Scientist: The target is GG12239, from the melanogaster group, possibly just one domain of it: MGNAAHVAIIGHWKKSDMLLLNQNIFVQGRKRAKVSHKFHYTQKSDPKVISAVVLTNYDKSTFGAEGSLLEGGPNNIYCSIRLSARNNHDINFNLKIYSNNNVLQ

The starting minibinder is: NGYRTYIEMEYEAGPGDSELDRLLEAVAEANAERIASGGRSEEANRALAEAKARLRAFLARELGLPPEDIEVEADDEDARRIRVYIYHYEN

Folding the sequences together gives this model.
């Protein structure tokens, strides 16, 4: 297996979609602890429907970190994710959230 | 628009000689008594609160964070499992 970055797309991304959020997320690993990072995104004014949540794991050589959707995401205007790492492994991800510009009623 | 984040560290108490090991064990011992009493032992509850405060203070020093940004939670089912939350906001 190569060392390519692992990309996970939740939902349906299109090239024409608008970028709502682009955030690098790094949490240093700890001895004796599993580390996780919960990330909750909200929109206040002019909320747009999320089309895709894209997680890129930059640590190509590690099997000790993963990401998942907890709540919201595609077809919603909010998104909660959990990034998790095993003992002594770092969280090193990029998170992008896209919109198809629809509005919830 | 904005986001809220927090970091969770999940520790398991166990044998060891470090200050962290001793602090984790103190939480686990008090929590085991809290669980066994169904939360009804005032002595166990007080010991648990004190053990959690000492662990919180240690972690605040080690991480270079204000103690108010750190919350320690003892698991309700597994006395040896201890979760630590660190709260942070970014815009």
């Amino acid at each position: 297996m190569g060392n390519a970055a692992h990309v996970a797309i939740i939902g349906h991304w299109k090239k024409s979609d608008m970028l709502l959020l682009n955030q690098n997320i790094f949490v240093q690993g700890r001895k004796r602890a599993k580390v996780s990072h919960k990330f909750h995104y909200t929109q206040k004014s002019d909320p747009k429907v999320i089309s895709a949540v894209v997680l890129t794991n930059y640590d190509k050589s590690t099997f000790g970190a993963e990401g998942s959707l907890l709540e919201g995401g595609p077809n919603n205007i909010y998104c909660s994710i959990r990034l998790s790492a095993r003992n002594n492994h770092d969280i090193n991800f990029n998170l992008k959230i896209y919109s198809n510009n629809n509005v919830l009623q | 628009n904005g986001y809220r984040t927090y970091i969770e560290m999940e520790y398991e108490a166990g044998p060891g000689d470090s200050e962290l090991d001793r602090l984790l064990e103190a939480v686990a011992e008090a929590n085991a008594e809290r669980i066994a009493s169904g939360g009804r032992s005032e002595e166990a509850n007080r010991a648990l609160a004190e053990a959690k405060a000492r662990l919180r203070a240690f972690l605040a020093r080690e991480l270079g964070l204000p103690p108010e940004d750190i919350e320690v939670e003892a698991d309700d089912e597994d006395a040896r499992r201890i979760r630590v939350y660190i709260y942070h906001y970014e815009n």

Colleague: All structures and effects here are computed rather than measured, with each effect drawn from comparing how well predicted interfaces score.

Scientist: With the starting design as the reference, what do Y6→T, M9→K and A13→W do together?

Colleague: Predicted affinity falls sharply. In the reference, the binder's first strand pairs with a target strand, and binder Y6 holds target K38 through backbone and side chain. Binder M9 grazes target R30 and V35, and binder A13 skims target R32. The mutant has no reliable placement. Losing a ring and adding positive charge beside an arginine could both hurt, but the swaps can't be separated.

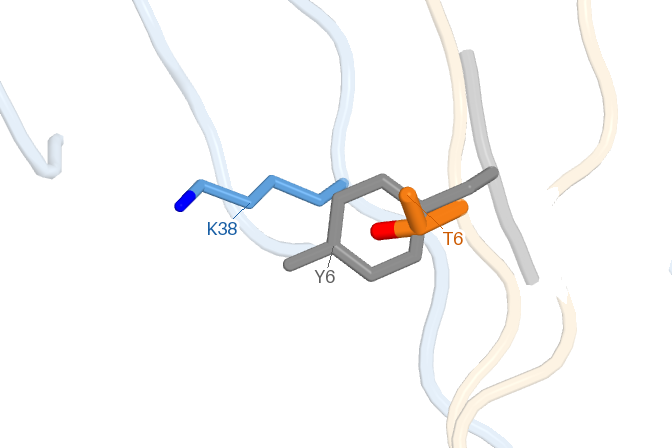
Binder Y6→T beside target K38, with the old side chain in gray, the new one in orange and target residues in blue. Only one of the repeated predictions is pictured each time, with dashes for its possible hydrogen bonds; the text follows the consensus of the predictions, so the two can differ.

Scientist: What about E8→H with Y11→W?

Colleague: That mutant ranks worse. Binder E8 normally hydrogen-bonds backbone to backbone with target S36, while binder Y11 rests against target R32 and A33. With an acid removed and a ring enlarged, the docking becomes uncertain, and either swap could be responsible.

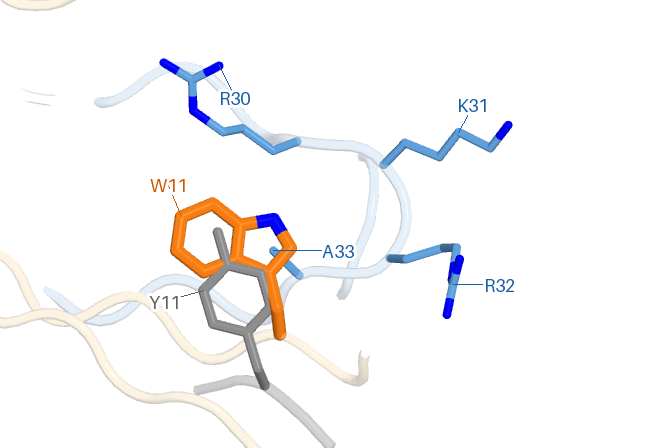
Binder Y11→W with target R30, K31, R32 and A33.

Scientist: And M9→L alone?

Colleague: Predicted affinity holds about level. Leucine sits against target R30 and V35, which methionine only brushes. Exchanging one medium-sized hydrophobic side chain for another seems to add too little to matter, so the reference keeps M9.

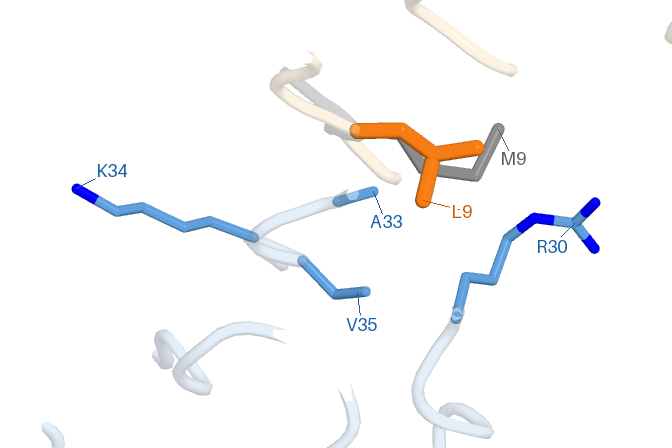
Binder M9→L among target R30, A33, K34 and V35.

Scientist: How does E8→K fare?

Colleague: It scores below the reference, with no dependable binding position. Binder E8 meets target S36 through its backbone, which lysine could also do, so the contacts don't explain the drop. Reversing the charge may be unwelcome along a target strand carrying K34 and K38.

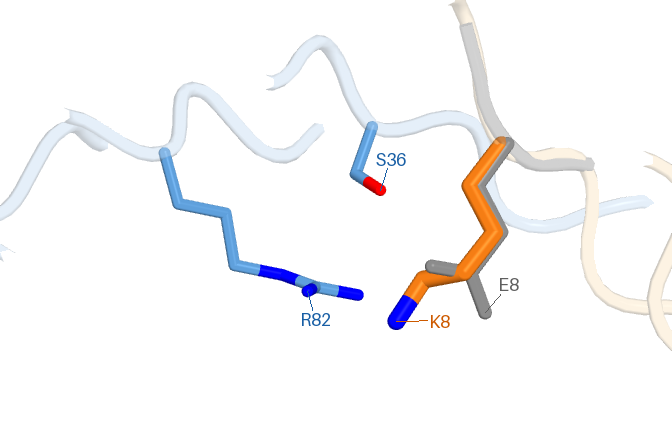
Binder E8→K near target S36 and R82, with the mutant laid onto the earlier design's pose.

Scientist: Suppose G2→N, Y3→S and L24→Y come together.

Colleague: The mutant is predicted to bind worse, and its placement is unclear. In the reference, binder G2 pairs with the backbone of target T42, and binder Y3 lies against target L21 and F39 while hydrogen-bonding to Q23. Binder L24, on the first helix, just reaches target R32. Serine can't cover what tyrosine does, though the other swaps may contribute.

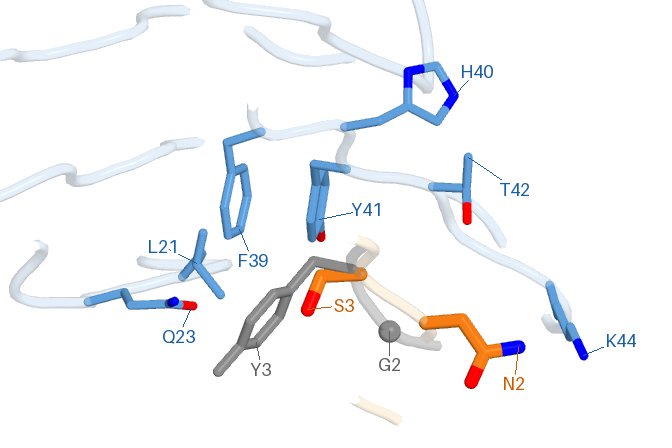
Binder Y3→S and G2→N near target L21, Q23, F39 and T42.

Scientist: What does G2→F do by itself?

Colleague: Predicted affinity falls, and the complex is no longer well defined. Phenylalanine could in principle keep the backbone bond to target T42. Perhaps this end of the binder strand needs glycine's flexibility or small size.

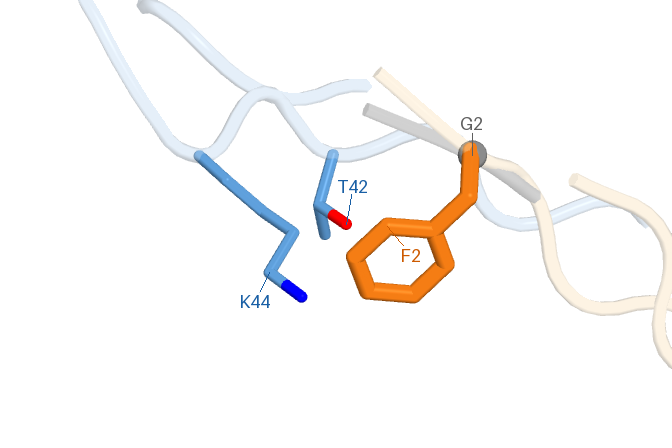
Binder G2→F beside target T42 and K44.

Scientist: And N1→T, G2→T and Y11→M?

Colleague: This combination ranks worse too. Binder N1 ordinarily leans on target Q43 and hydrogen-bonds to the backbone of K44. The swaps alter that tip, replace the adjacent glycine and remove the ring beside target R32 and A33. No trustworthy arrangement emerges to show which matters most.

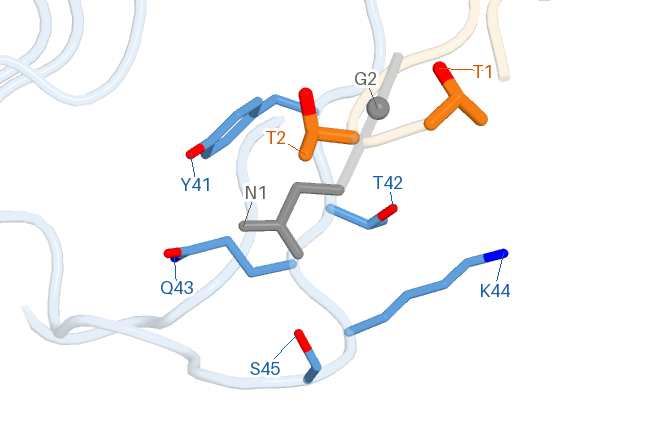
Binder G2→T and N1→T near target T42, Q43 and K44.

Scientist: What happens with D21→T, on the first helix?

Colleague: It scores below the reference. Binder D21 forms a salt bridge with target R32, which short, neutral threonine cannot replace. The docking turns uncertain, suggesting that this charge pair helps anchor the binder.

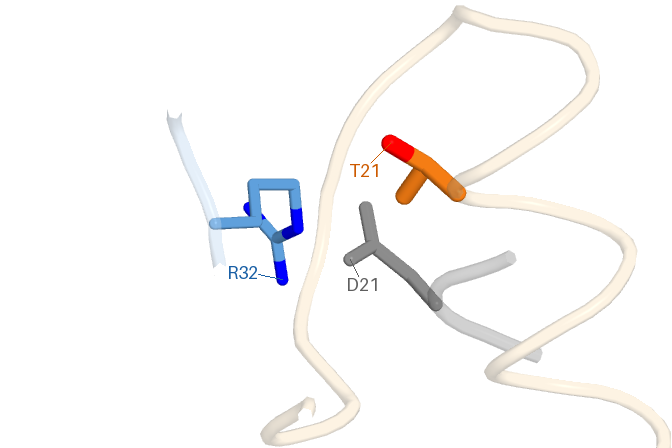
Binder D21→T beside target R32.

Scientist: How about Y3→N?

Colleague: Predicted affinity falls, with no settled position on the target. Asparagine can hydrogen-bond, but it lacks tyrosine's reach toward target Q23 and its broad face for L21 and F39. That hydrophobic patch probably wants a larger partner.

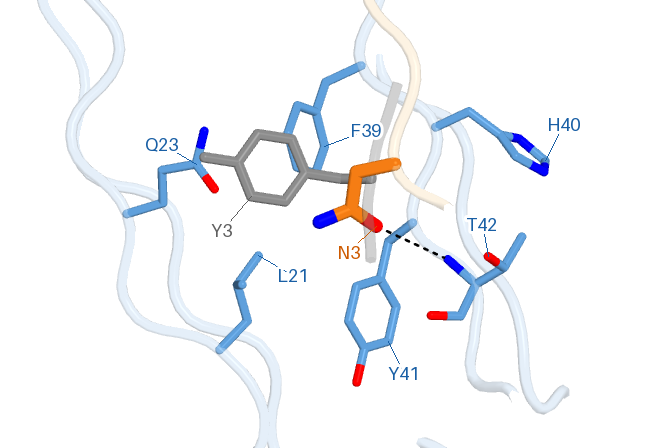
Binder Y3→N near target L21, Q23 and F39.

Scientist: What does E8→H do without Y11→W?

Colleague: It ranks worse on its own and again leaves the placement in doubt, so the earlier pair needn't be blamed on tryptophan. Histidine and lysine both remove the binder's negative charge opposite target S36. That shared loss is a plausible cause, although no salt bridge is seen there.

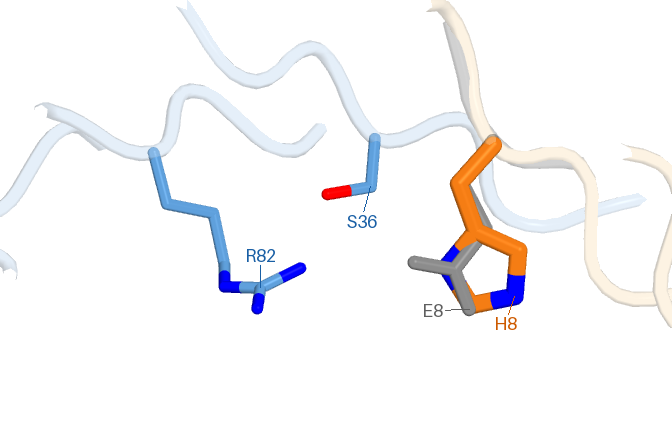
Binder E8→H near target S36 and R82.

Scientist: Now take M9→Y with E10→V.

Colleague: Predicted affinity rises, and this mutant becomes the reference. Where methionine makes only glancing contact, binder Y9 fits against target R30, A33 and V35 and hydrogen-bonds to the backbone of Q28. Binder V10 keeps the backbone pairing with target K34, and valine generally suits strands. Target R30 also gains contact with binder Y11 and a salt bridge to binder E62 on the second helix, while binder E12 pairs with the backbone of target R32. The ring may help organize this loop, but the gain belongs to the swaps jointly.

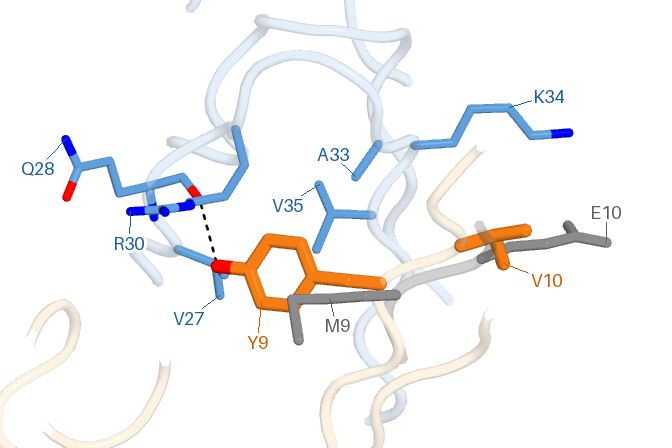
Binder M9→Y and E10→V with target Q28, R30, A33, K34 and V35.

Scientist: From there, what do Y11→H, E12→D and L20→F do?

Colleague: The mutant is predicted to bind far worse and has no convincing placement. In the reference, binder Y11 hydrogen-bonds to target R30 and lies against R30, R32 and A33. Binder E12 continues the strand pairing, and binder L20 grazes target K31. A smaller, more polar ring, a shorter acid or a bulkier helix residue could each disturb this loop.

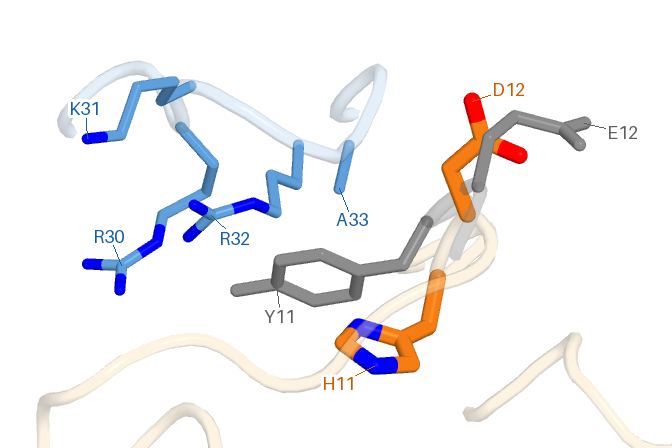
Binder Y11→H and E12→D beside target R30, K31, R32 and A33.

Scientist: And T5→S, Y11→F and I35→L?

Colleague: That scores above the reference and replaces it. Binder S5 gives up threonine's contact with target F39 but stays against H37 and adds a hydrogen bond to it. Binder F11 loses the hydrogen bond to target R30 yet still covers R30, R32 and A33, so the hydroxyl looks dispensable. Binder position 35 has no lasting target contact with either side chain. No single swap can take the credit.

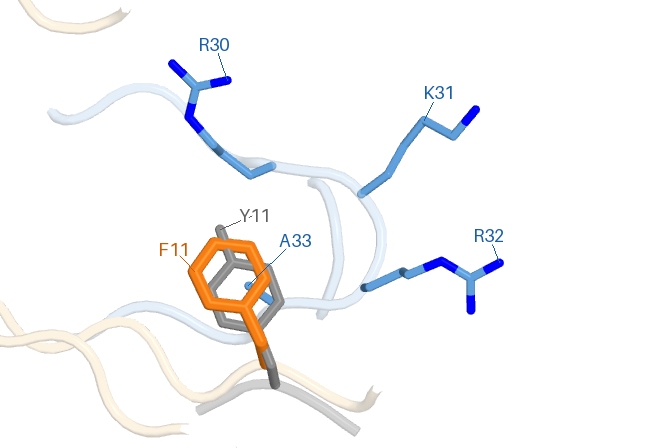
Binder Y11→F with target R30, K31, R32 and A33.

Scientist: What if the new serine changes again, S5→W?

Colleague: The two rank about equally, so S5 stays. Tryptophan trades the hydrogen bond to target H37 for contact with both H37 and F39. Nearby, binder N1, R4 and Y6 pick up interactions with target Y41, H40 and H37 respectively, while binder Y3 loses hold of target Q23. The gains and losses seem to cancel.

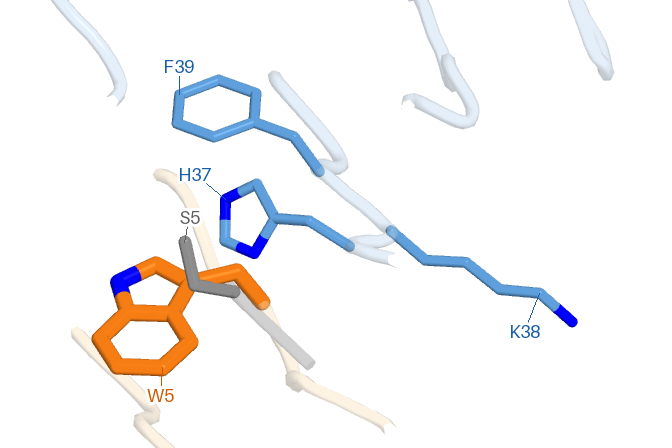
Binder S5→W beside target H37, K38 and F39.

Scientist: How do A13→G and D21→Q fare?

Colleague: Predicted affinity falls. Binder Q21 still touches target R32 but cannot form the salt bridge, and binder G13 loses alanine's faint contact with that arginine. Binder Y9 also slips from target A33, F11 from target R32, and E62 loses its bridge to target R30. This fits the earlier hint from threonine that the charge matters, although glycine may also loosen the binder's loop.

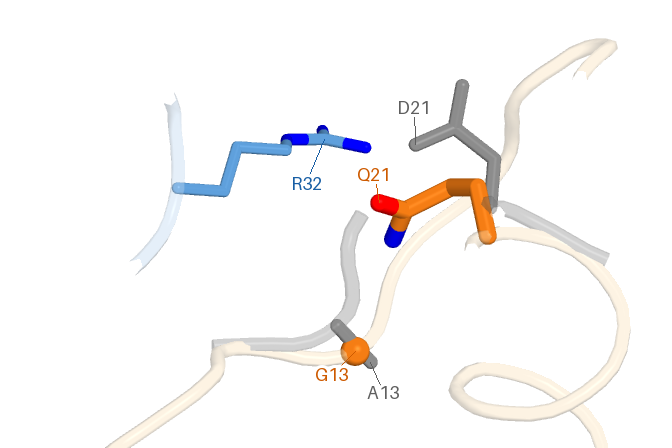
Binder D21→Q and A13→G near target R32.

Scientist: What about F11→Q alone?

Colleague: It ranks far worse, and the docking becomes unreliable. Phenylalanine offers a flat, nonpolar face to target A33 and the long side chains of R30 and R32. Flexible, polar glutamine offers no such surface, which suggests that the ring is central to holding this loop.

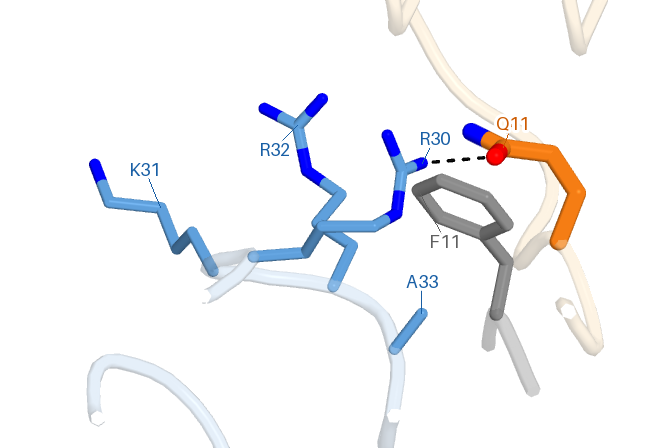
Binder F11→Q with target R30, K31, R32 and A33.

Scientist: And N1→H, at the binder's tip?

Colleague: That mutant is predicted to bind worse. Histidine settles against target Y41, abandoning asparagine's contact with Q43 and its hydrogen bond to the backbone of K44. Binder G2 gains a backbone bond to target T42, but binder Y3 loses contact with target Q23, and the distant bridge from binder E62 to target R30 goes too. Asparagine appears to seat the tip better.

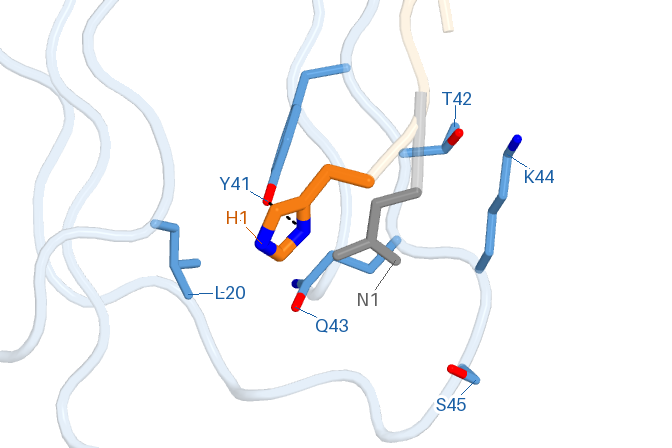
Binder N1→H near target Y41, T42, Q43 and K44.

Scientist: What does Y9→F do?

Colleague: Predicted affinity is essentially unchanged, and the reference keeps Y9. Phenylalanine loses the hydrogen bond to the backbone of target Q28, keeps R30, A33 and V35, and adds V27. Either the ring does most of the work or the extra hydrophobic contact makes up for the hydroxyl.

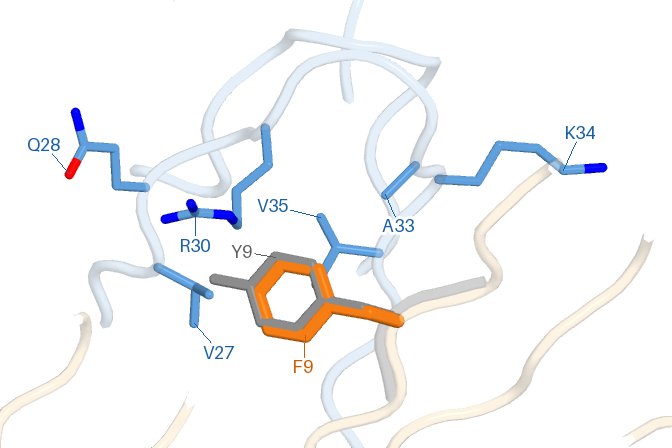
Binder Y9→F among target V27, Q28, R30, A33 and V35.

Scientist: And L20→Q?

Colleague: It scores above the reference and is carried forward. Leucine only skims target K31, whereas binder Q20 hydrogen-bonds to target R30 and the backbone of K31. Binder E62 also comes to rest against target R30. An amide can donate and accept hydrogen bonds, which probably suits this polar loop better than a hydrocarbon does.

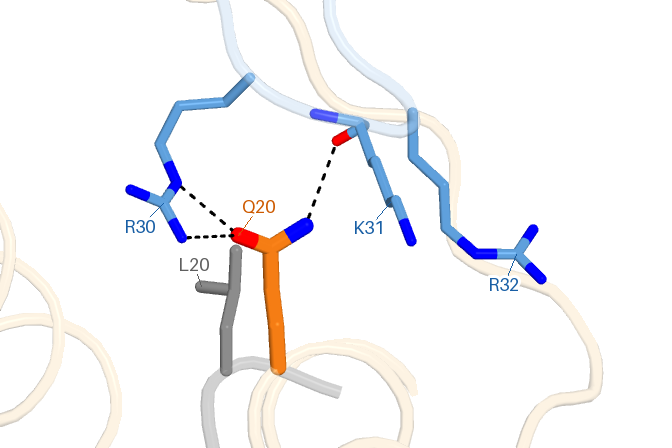
Binder L20→Q beside target R30, K31 and R32.

Scientist: Which design is best overall?

Colleague: That last mutant, which carries T5→S, M9→Y, E10→V, Y11→F, L20→Q and I35→L. It ranks far better than the start and has a confidently predicted interface: NGYRSYIEYVFEAGPGDSEQDRLLEAVAEANAERLASGGRSEEANRALAEAKARLRAFLARELGLPPEDIEVEADDEDARRIRVYIYHYEN

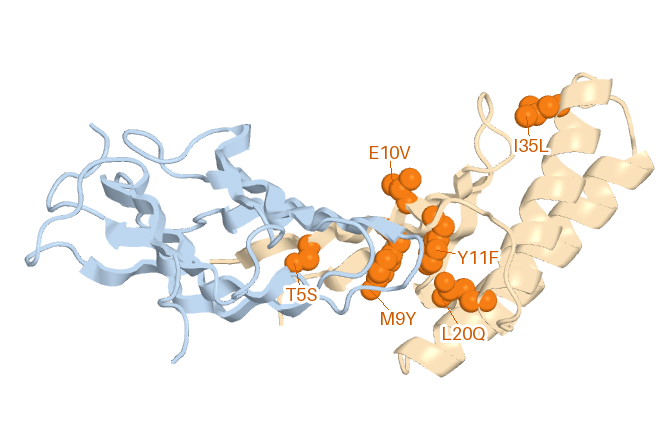
The whole final complex, with the target in pale blue, the binder in pale orange and side chains that differ from the start as orange spheres.

Scientist: So what does this target want from a binder?

Colleague: The predictions favor a strand whose even positions, 2 through 12, pair with the target backbone from T42 back to R32. Along it, they favor asparagine at binder position 1, glycine at 2, tyrosine at 3 against target Q23 and F39, and glutamate at 8. Binder Y6 covers target K38 and I7 meets target V27 and H37, though neither is tested alone. Position 5 accepts serine or tryptophan.

Around target R30 to A33, they favor tyrosine or phenylalanine at binder position 9 and phenylalanine at 11. The binder's helices add glutamine at 20 for hydrogen bonds, D21 for a salt bridge to target R32, and E62 for another to target R30. The predictions argue against bulk at binder position 2, small polar residues at 3, histidine or lysine at 8, glutamine in place of the ring at 11, and losing the negative charge at 21.